Fitting a minibinder to a DUF6950 family protein

This site on a DUF6950 family protein from Hyphomicrobiales mixes aromatic rings with charged and polar side chains. A binder has to cover the rings without stranding their polar neighbours away from water or a hydrogen-bonding partner. All structures and binding outcomes described here come from computation, and none has been measured.

Target sequence: MSRADRLWTFLEPFQGKPIVYDSADGDDCTALCARWVEHEAGFSVPMEPYHSRMEAEALIERHGLVALWDAALADLPVFEVETPSLGDVGLIERMPGVHFGVIFAHNGYSFWRTGEGIRWFSPRPSMIQRVWSF

Starting minibinder, 67 residues: KLTKEEVKANPKEIYKKMKKEGKGSAFDFFLYLRKETGNREFAEEVTIEMMKDMLENGEEPPEEELQ

Folding the sequences together gives this model.
Amino acid sequence: MSRADRLWTFLEPFQGKPIVYDSADGDDCTALCARWVEHEAGFSVPMEPYHSRMEAEALIERHGLVALWDAALADLPVFEVETPSLGDVGLIERMPGVHFGVIFAHNGYSFWRTGEGIRWFSPRPSMIQRVWSF
Amino acid sequence: KLTKEEVKANPKEIYKKMKKEGKGSAFDFFLYLRKETGNREFAEEVTIEMMKDMLENGEEPPEEELQ
């Protein structure tokens, strides 16, 4: 089974599912990416603890999403790269200082965990701020 | 079940029917095509081609553009 097949299979259950904001068991855009890394690479991604949307937003407001991801991945066998490949995780900058996490797909597309599902979209290259390969 | 030929004949018609049923995202369309044809690569290719064609013709594509 290819990585592409595993990725689409991994994402399918989240379509039509409300987001759960929990660092251990959740599936927001950050937590989903961490779960994908663990699913594919077999190591846990350490996350600052949160158990609600309000707590998650407070962490982002205090530290910034880029800093949180840099810290979470710092000691793991992941590699920052310039060009995304399918299955890489990364950060899209929607507007200055406003980021969200994605899993990259083929053909310049990305998967974004949203309120009740998965959005499959093509970010402008200038919006891609971080890409980690593993 | 749908064949690849049936899908390629008019993918926009299939998409418009799904949209009327409340499943109007590109991801919904992909999942439907993969389920019906059993082929992920085909489903991915057709969905991308349909989205590009709809944009070129000024039609309302699936909800794929980042704001």

At the start, the binder's third helix lies against target Trp8, Glu12 and Gln15. Its fourth helix reaches from target Asp5 to Tyr109 and Trp120, and its tail meets target Arg119 and Phe121. Each variant is made from, and compared with, the parent sequence, meaning the best design so far.

1. In this model, R40N, E44I and E63R appear to leave the binder worse at binding the target. In the parent, binder Arg40 and Glu63 form salt bridges with target Asp5 and Arg119, respectively, while binder Glu44 rests against target Trp8 and Trp120. The variant cannot be placed reliably, but removing both charge pairs is a plausible cost.

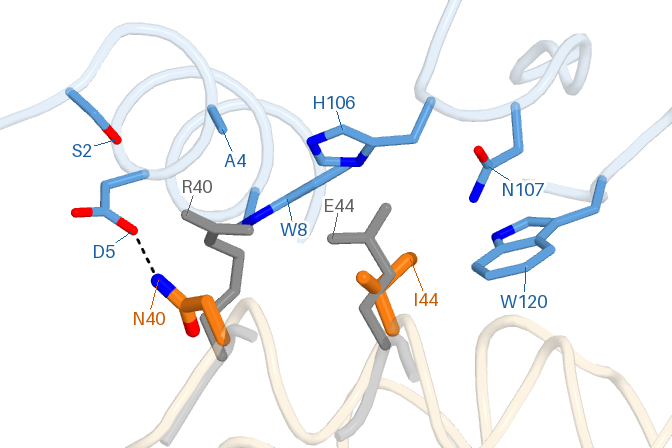
R40N and E44I near target Asp5, Trp8 and Trp120, with old side chains gray, new ones orange and target residues blue. Here and below, any dashes link polar atoms that lie close in one sampled model; a bond that most other predictions lack is treated as absent in the text.

2. When F27Y and F30Y are introduced, the predicted complex is weaker. Binder Phe27 sits among target Trp8, Leu11, Phe111 and Ile118, and binder Phe30 touches target Trp8 and Trp120. The new contacts are uncertain, though tyrosine's hydroxyl may be costly to bury in such nonpolar surroundings.

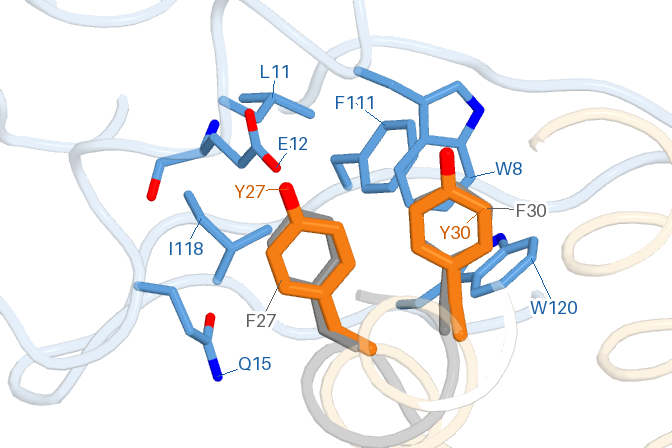
F27Y and F30Y beside target Trp8, Leu11, Phe111 and Trp120.

3. The computed affinity conferred by S25Y, F27T and R34Y trails that of the parent sequence. Besides the Phe27 ring, the binder gives up Ser25, which hydrogen-bonds to target Gln15, and Arg34, which pairs with target Glu12. No dependable arrangement emerges, and any of these losses could be responsible.

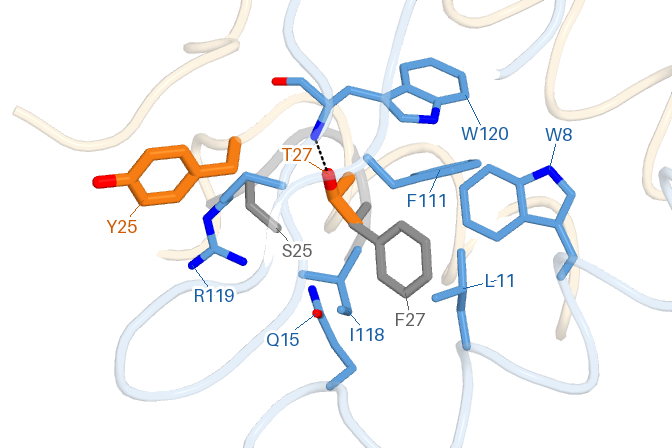
F27T and S25Y with target Trp8, Gln15 and Ile118.

4. The binder bearing E44S and E64Q is predicted to underperform the parent sequence by a wide margin. Binder Glu64 only grazes the target, whereas Glu44 lies against target Trp8 and Trp120. Serine may be too short to cover those rings, although the variant's structure is too uncertain to confirm this.

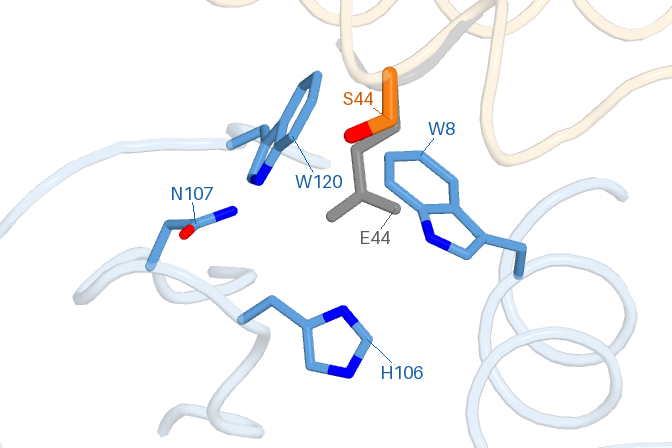
E44S, overlaid on the parent's pose, near target Trp8, His106 and Trp120.

5. Swapping in E44M and L66Y is expected to give a weaker binder. Methionine removes the charge at binder position 44, and tyrosine adds bulk where binder Leu66 meets target Phe121. Either could disturb the fit, but there is no reliable model of the new contacts.

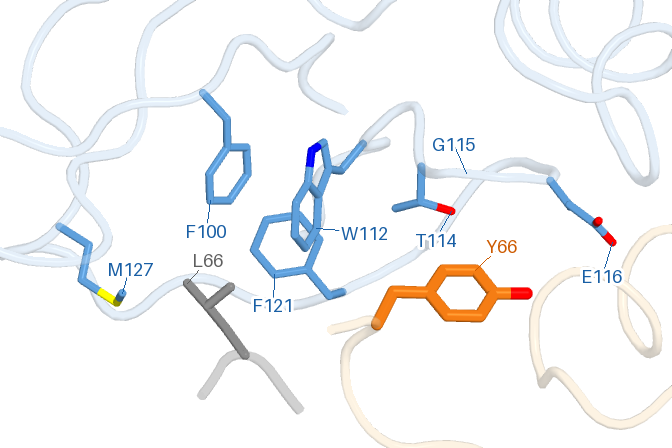
L66Y, overlaid on the parent's pose, near target Phe100, Phe121 and Met127.

6. In this model, R40K and E64R appear to weaken binding. Lysine keeps the charge of binder Arg40 but lacks its flat guanidinium group, which may suit both target Asp5 and Trp8. The second replacement puts a positive charge near target Arg119. Both explanations are tentative because the variant's placement is unresolved.

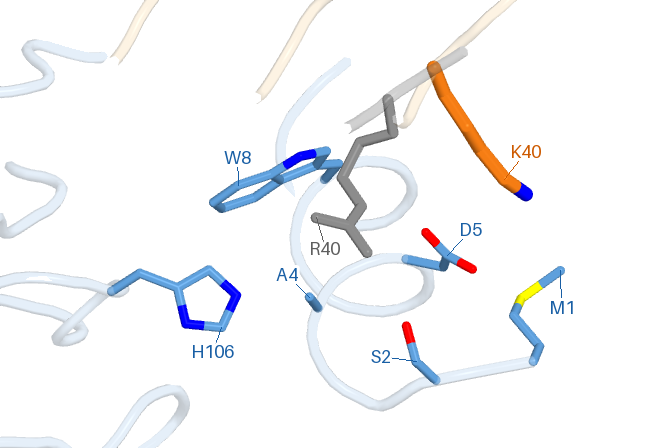
R40K beside target Ser2, Asp5 and Trp8.

7. When F30E and E65M are introduced, the modelled complex is weaker. Binder Glu65 makes only glancing contact with target Arg119, while binder Phe30 covers part of target Trp8 and Trp120. The new geometry is unclear, but a carboxylate against those rings would probably pay heavily for shedding water.

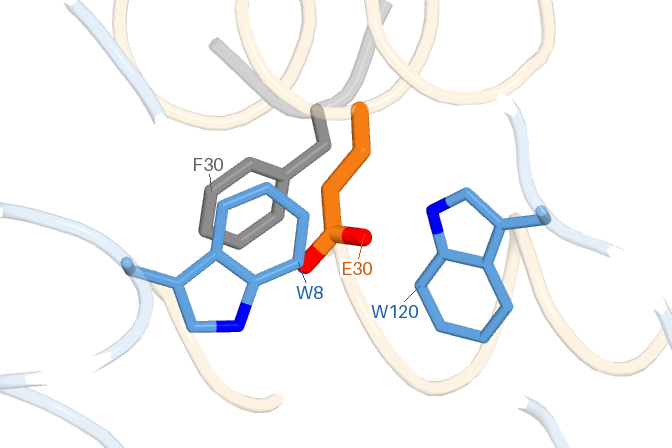
F30E with target Trp8 and Trp120.

8. The predicted affinity conferred by I48V and M51K exceeds that of the parent sequence. Binder Val48 keeps isoleucine's contacts with target Tyr109 and Trp120, while Lys51 only brushes the tyrosine that methionine lay against. Binder Phe27 now also reaches target Trp120, so the helices may settle more favorably. Both replacements are carried forward.

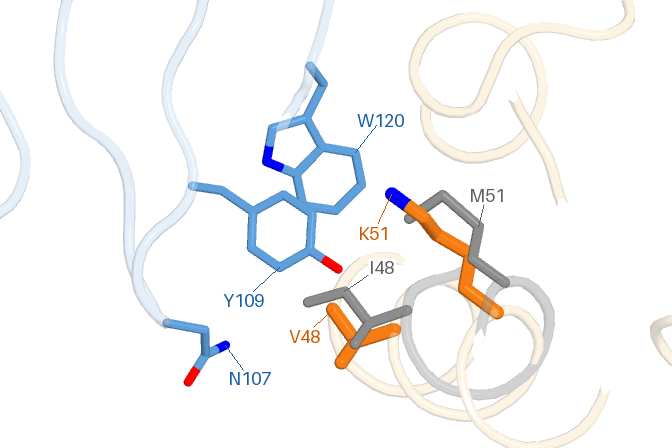
I48V and M51K next to target Tyr109 and Trp120.

9. The binder bearing S25D and E60L outperforms the parent sequence in the prediction. Binder Ser25 scarcely reaches target Gln15 in this parent, whereas Asp25 hydrogen-bonds to it. Binder position 60 has no lasting contact before or after. Hydrogen bonds also appear from binder Arg40 to target Ser2 and from binder Lys51 to the backbone of target Trp120, perhaps outweighing some lost packing on that tryptophan. Both replacements are kept.

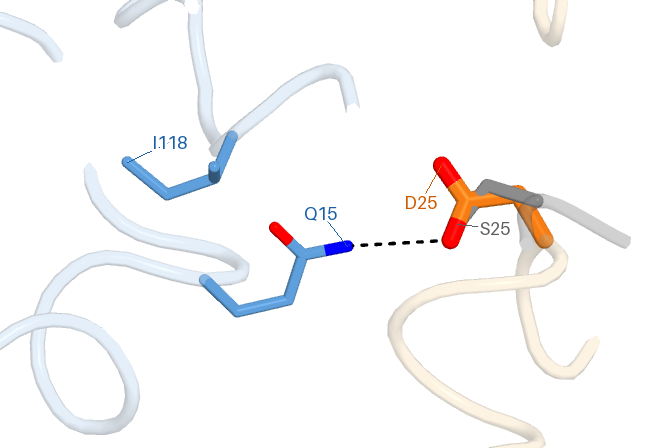
S25D near target Gln15 and Ile118.

10. Swapping in Y32K and Q67A is expected to give a stronger binder. Neither original residue holds a steady contact with the target, nor does Lys32, and binder Ala67 merely skims target Arg119. The contacts do not explain this gain. Both replacements join the parent sequence.

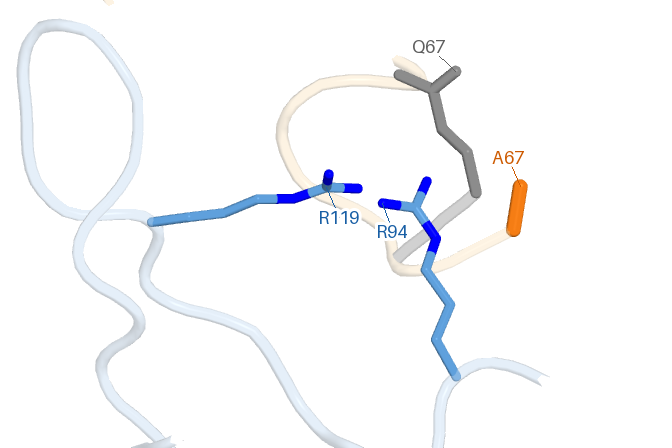
Q67A with target Arg94 and Arg119.

11. In this model, A26P and A67Q appear to leave the binder far worse at binding. Binder position 26 still just touches target Trp120, and position 67 trades a light contact with target Arg119 for others with Arg94 and Trp112. Binder Glu63 and Glu65 lose backbone hydrogen bonds to target Arg119, as Glu63 moves to target Phe121 and Ser122. Proline's rigid backbone or the rearranged tail could be the cause.

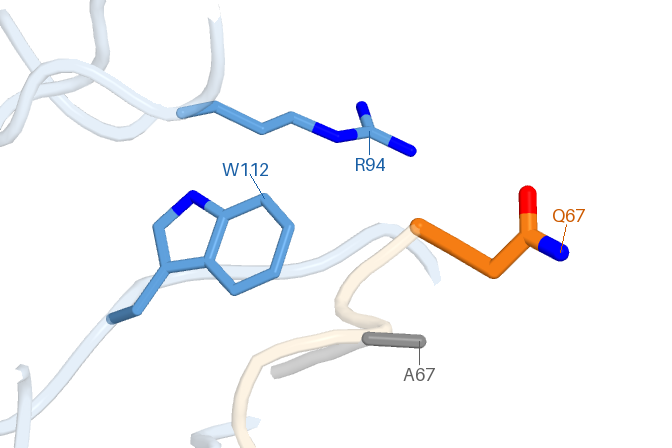
A67Q near target Arg94 and Trp112, with the parent overlaid on the new pose.

12. When D28Q, R40S and E63A are introduced, the computed complex is weaker. Binder Gln28 touches target Gln15 without aspartate's hydrogen bond, binder Ser40 hydrogen-bonds to target Asp5 in place of a salt bridge, and binder Ala63 loses the backbone bond to target Arg119. Binder Arg34 switches from target Glu12 to Asp5, apparently without making up the difference.

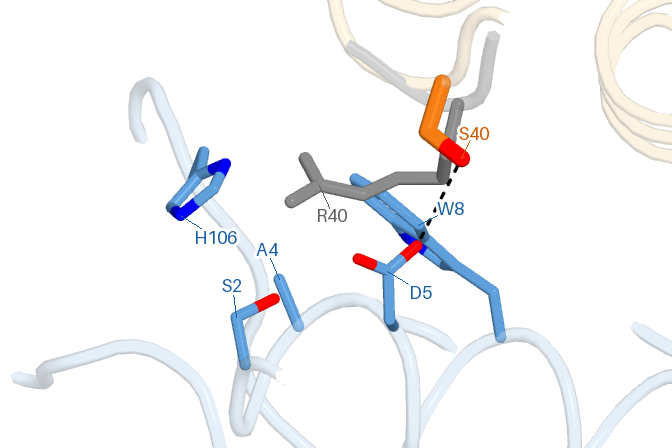
R40S beside target Ala4, Asp5 and Trp8.

13. The predicted affinity conferred by E44D and L66I falls far below that of the parent sequence. In this parent, binder Glu44 hydrogen-bonds to target His106, and binder Leu66 nestles among target Phe100, Phe121 and Met127. The variant has no trustworthy placement. Since charge and hydrophobicity are preserved, reach or branching probably matters.

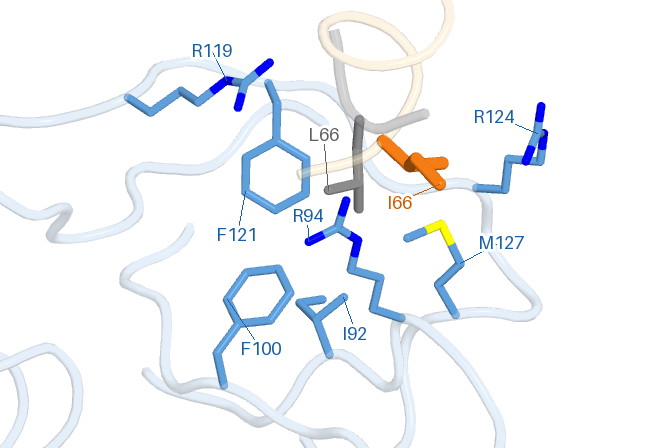
L66I among target Phe100, Phe121 and Met127.

14. The binder bearing F27T and E63W is predicted to greatly underperform the parent sequence. The binder shifts, and its Thr27 lies by target Arg119 and Trp120, outside the nonpolar patch that phenylalanine filled. Binder Asp25 and Asp28 leave target Gln15 for Arg119, while binder Trp63 loses glutamate's backbone hydrogen bond and finds no stable partner. This suggests that a large ring at position 27 helps hold the helix in place.

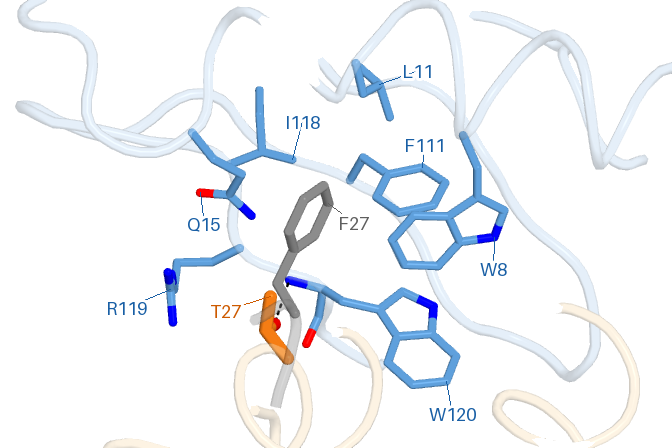
F27T with target Trp8, Phe111, Arg119 and Trp120.

15. Swapping in F27Y and L31Y is expected to give a much weaker binder. Tyrosine again brings a hydroxyl to the nonpolar surroundings of binder Phe27, and a second ring may crowd the spot where binder Leu31 meets target Glu12. The model cannot settle the new contacts.

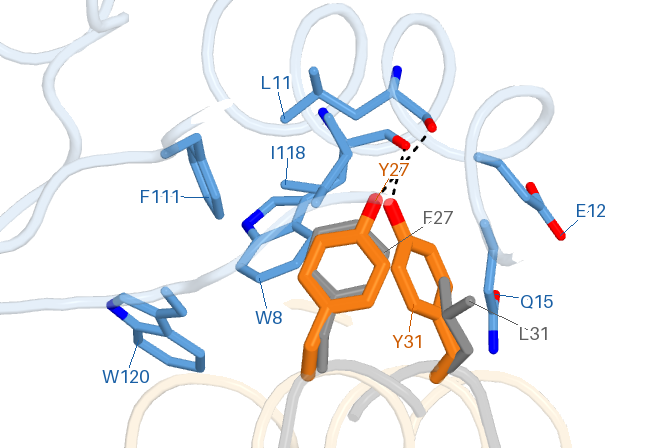
F27Y and L31Y near target Leu11, Glu12, Gln15 and Phe111.

16. In this model, F30L and E63S appear to weaken binding greatly. Binder Phe30 rests on target Trp8, and branched leucine may cover that ring less well. Binder Glu63 bonds to target Arg119 through its backbone, which serine could also do, but the complementary charge is gone. Without a reliable structure, both readings remain guesses.

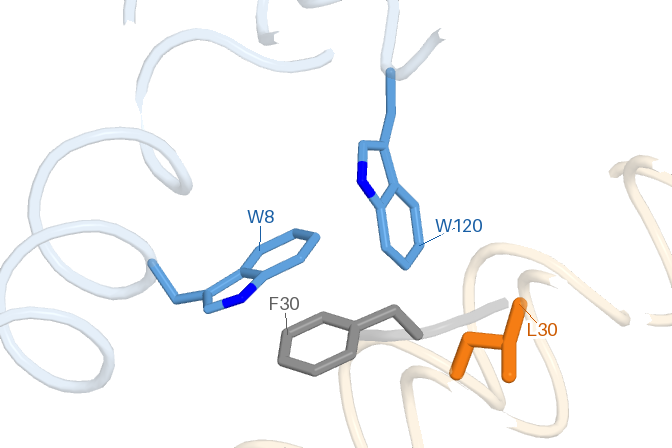
F30L, overlaid on the parent's pose, beside target Trp8 and Trp120.

17. When A26F, F27W and F30M are introduced, the predicted complex is tighter. Binder Phe26 lies against target Trp120, which alanine hardly reached, and binder Trp27 retains contact with target Trp8, Leu11, Phe111 and Ile118. Flexible binder Met30 spans both target tryptophans, where the parent's phenylalanine met only Trp8. Fuller nonpolar coverage seems to outweigh hydrogen bonds lost at binder Asp25, Arg40 and Glu63. All three replacements are kept, though none can be credited alone.

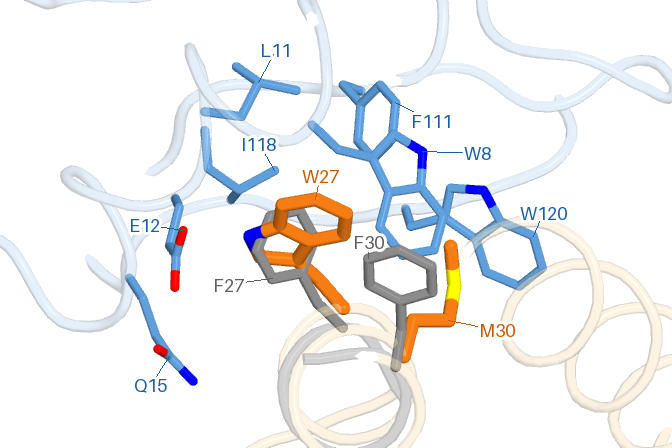
F27W and F30M among target Trp8, Leu11, Phe111, Ile118 and Trp120.

18. The computed affinity conferred by L31E and E64M lags far behind that of the parent sequence. Binder Leu31 lies against target Glu12 and Gln15, so glutamate there would face a like charge. Methionine cannot keep the salt bridge that binder Glu64 now makes with target Arg124. Either could contribute, and the variant's contacts are undetermined.

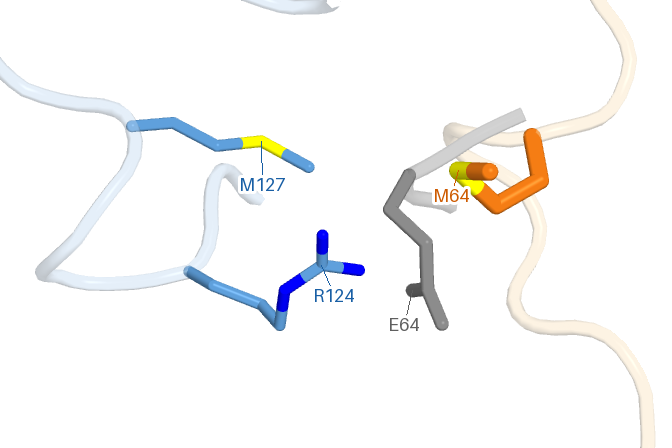
E64M near target Arg124 and Met127.

The best design overall is variant 17, which is predicted to bind far better than the start and has a confidently modelled interface. It carries S25D, A26F, F27W, F30M, Y32K, I48V, M51K, E60L and Q67A.

Final sequence: KLTKEEVKANPKEIYKKMKKEGKGDFWDFMLKLRKETGNREFAEEVTVEMKKDMLENGELPPEEELA

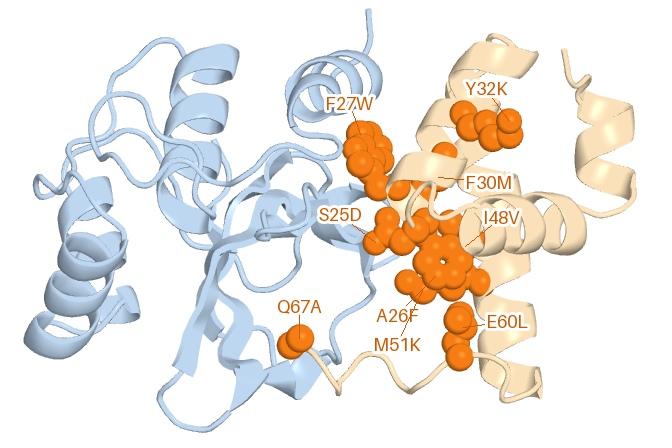
The whole final complex, with the target pale blue, the binder pale orange and side chains that differ from the start as orange spheres.

Because every variant combines replacements, preferences at single positions are inferences. The predictions favor a large aromatic side chain, tryptophan or phenylalanine, at binder position 27, facing target Trp8, Leu11, Phe111 and Ile118. Around it they favor nonpolar binder residues Phe26, Met30 and Leu31, with binder Val48 and Lys51 covering target Tyr109 and Trp120.

At the edges, they favor matched polar partners: binder Asp28 with target Gln15, binder Arg34 with target Glu12, binder Arg40 with target Asp5, and binder Glu64 with target Arg124. They also favor retaining binder Glu44 and Glu63, along with binder Leu66 against target Phe100 and Phe121.

The predictions disfavor designs with tyrosine or threonine at binder position 27, tyrosine or glutamate at 30 or 31, or leucine at 30. Conservative replacements deserve caution too, since the variants containing R40K, or E44D with L66I, are predicted to bind more weakly.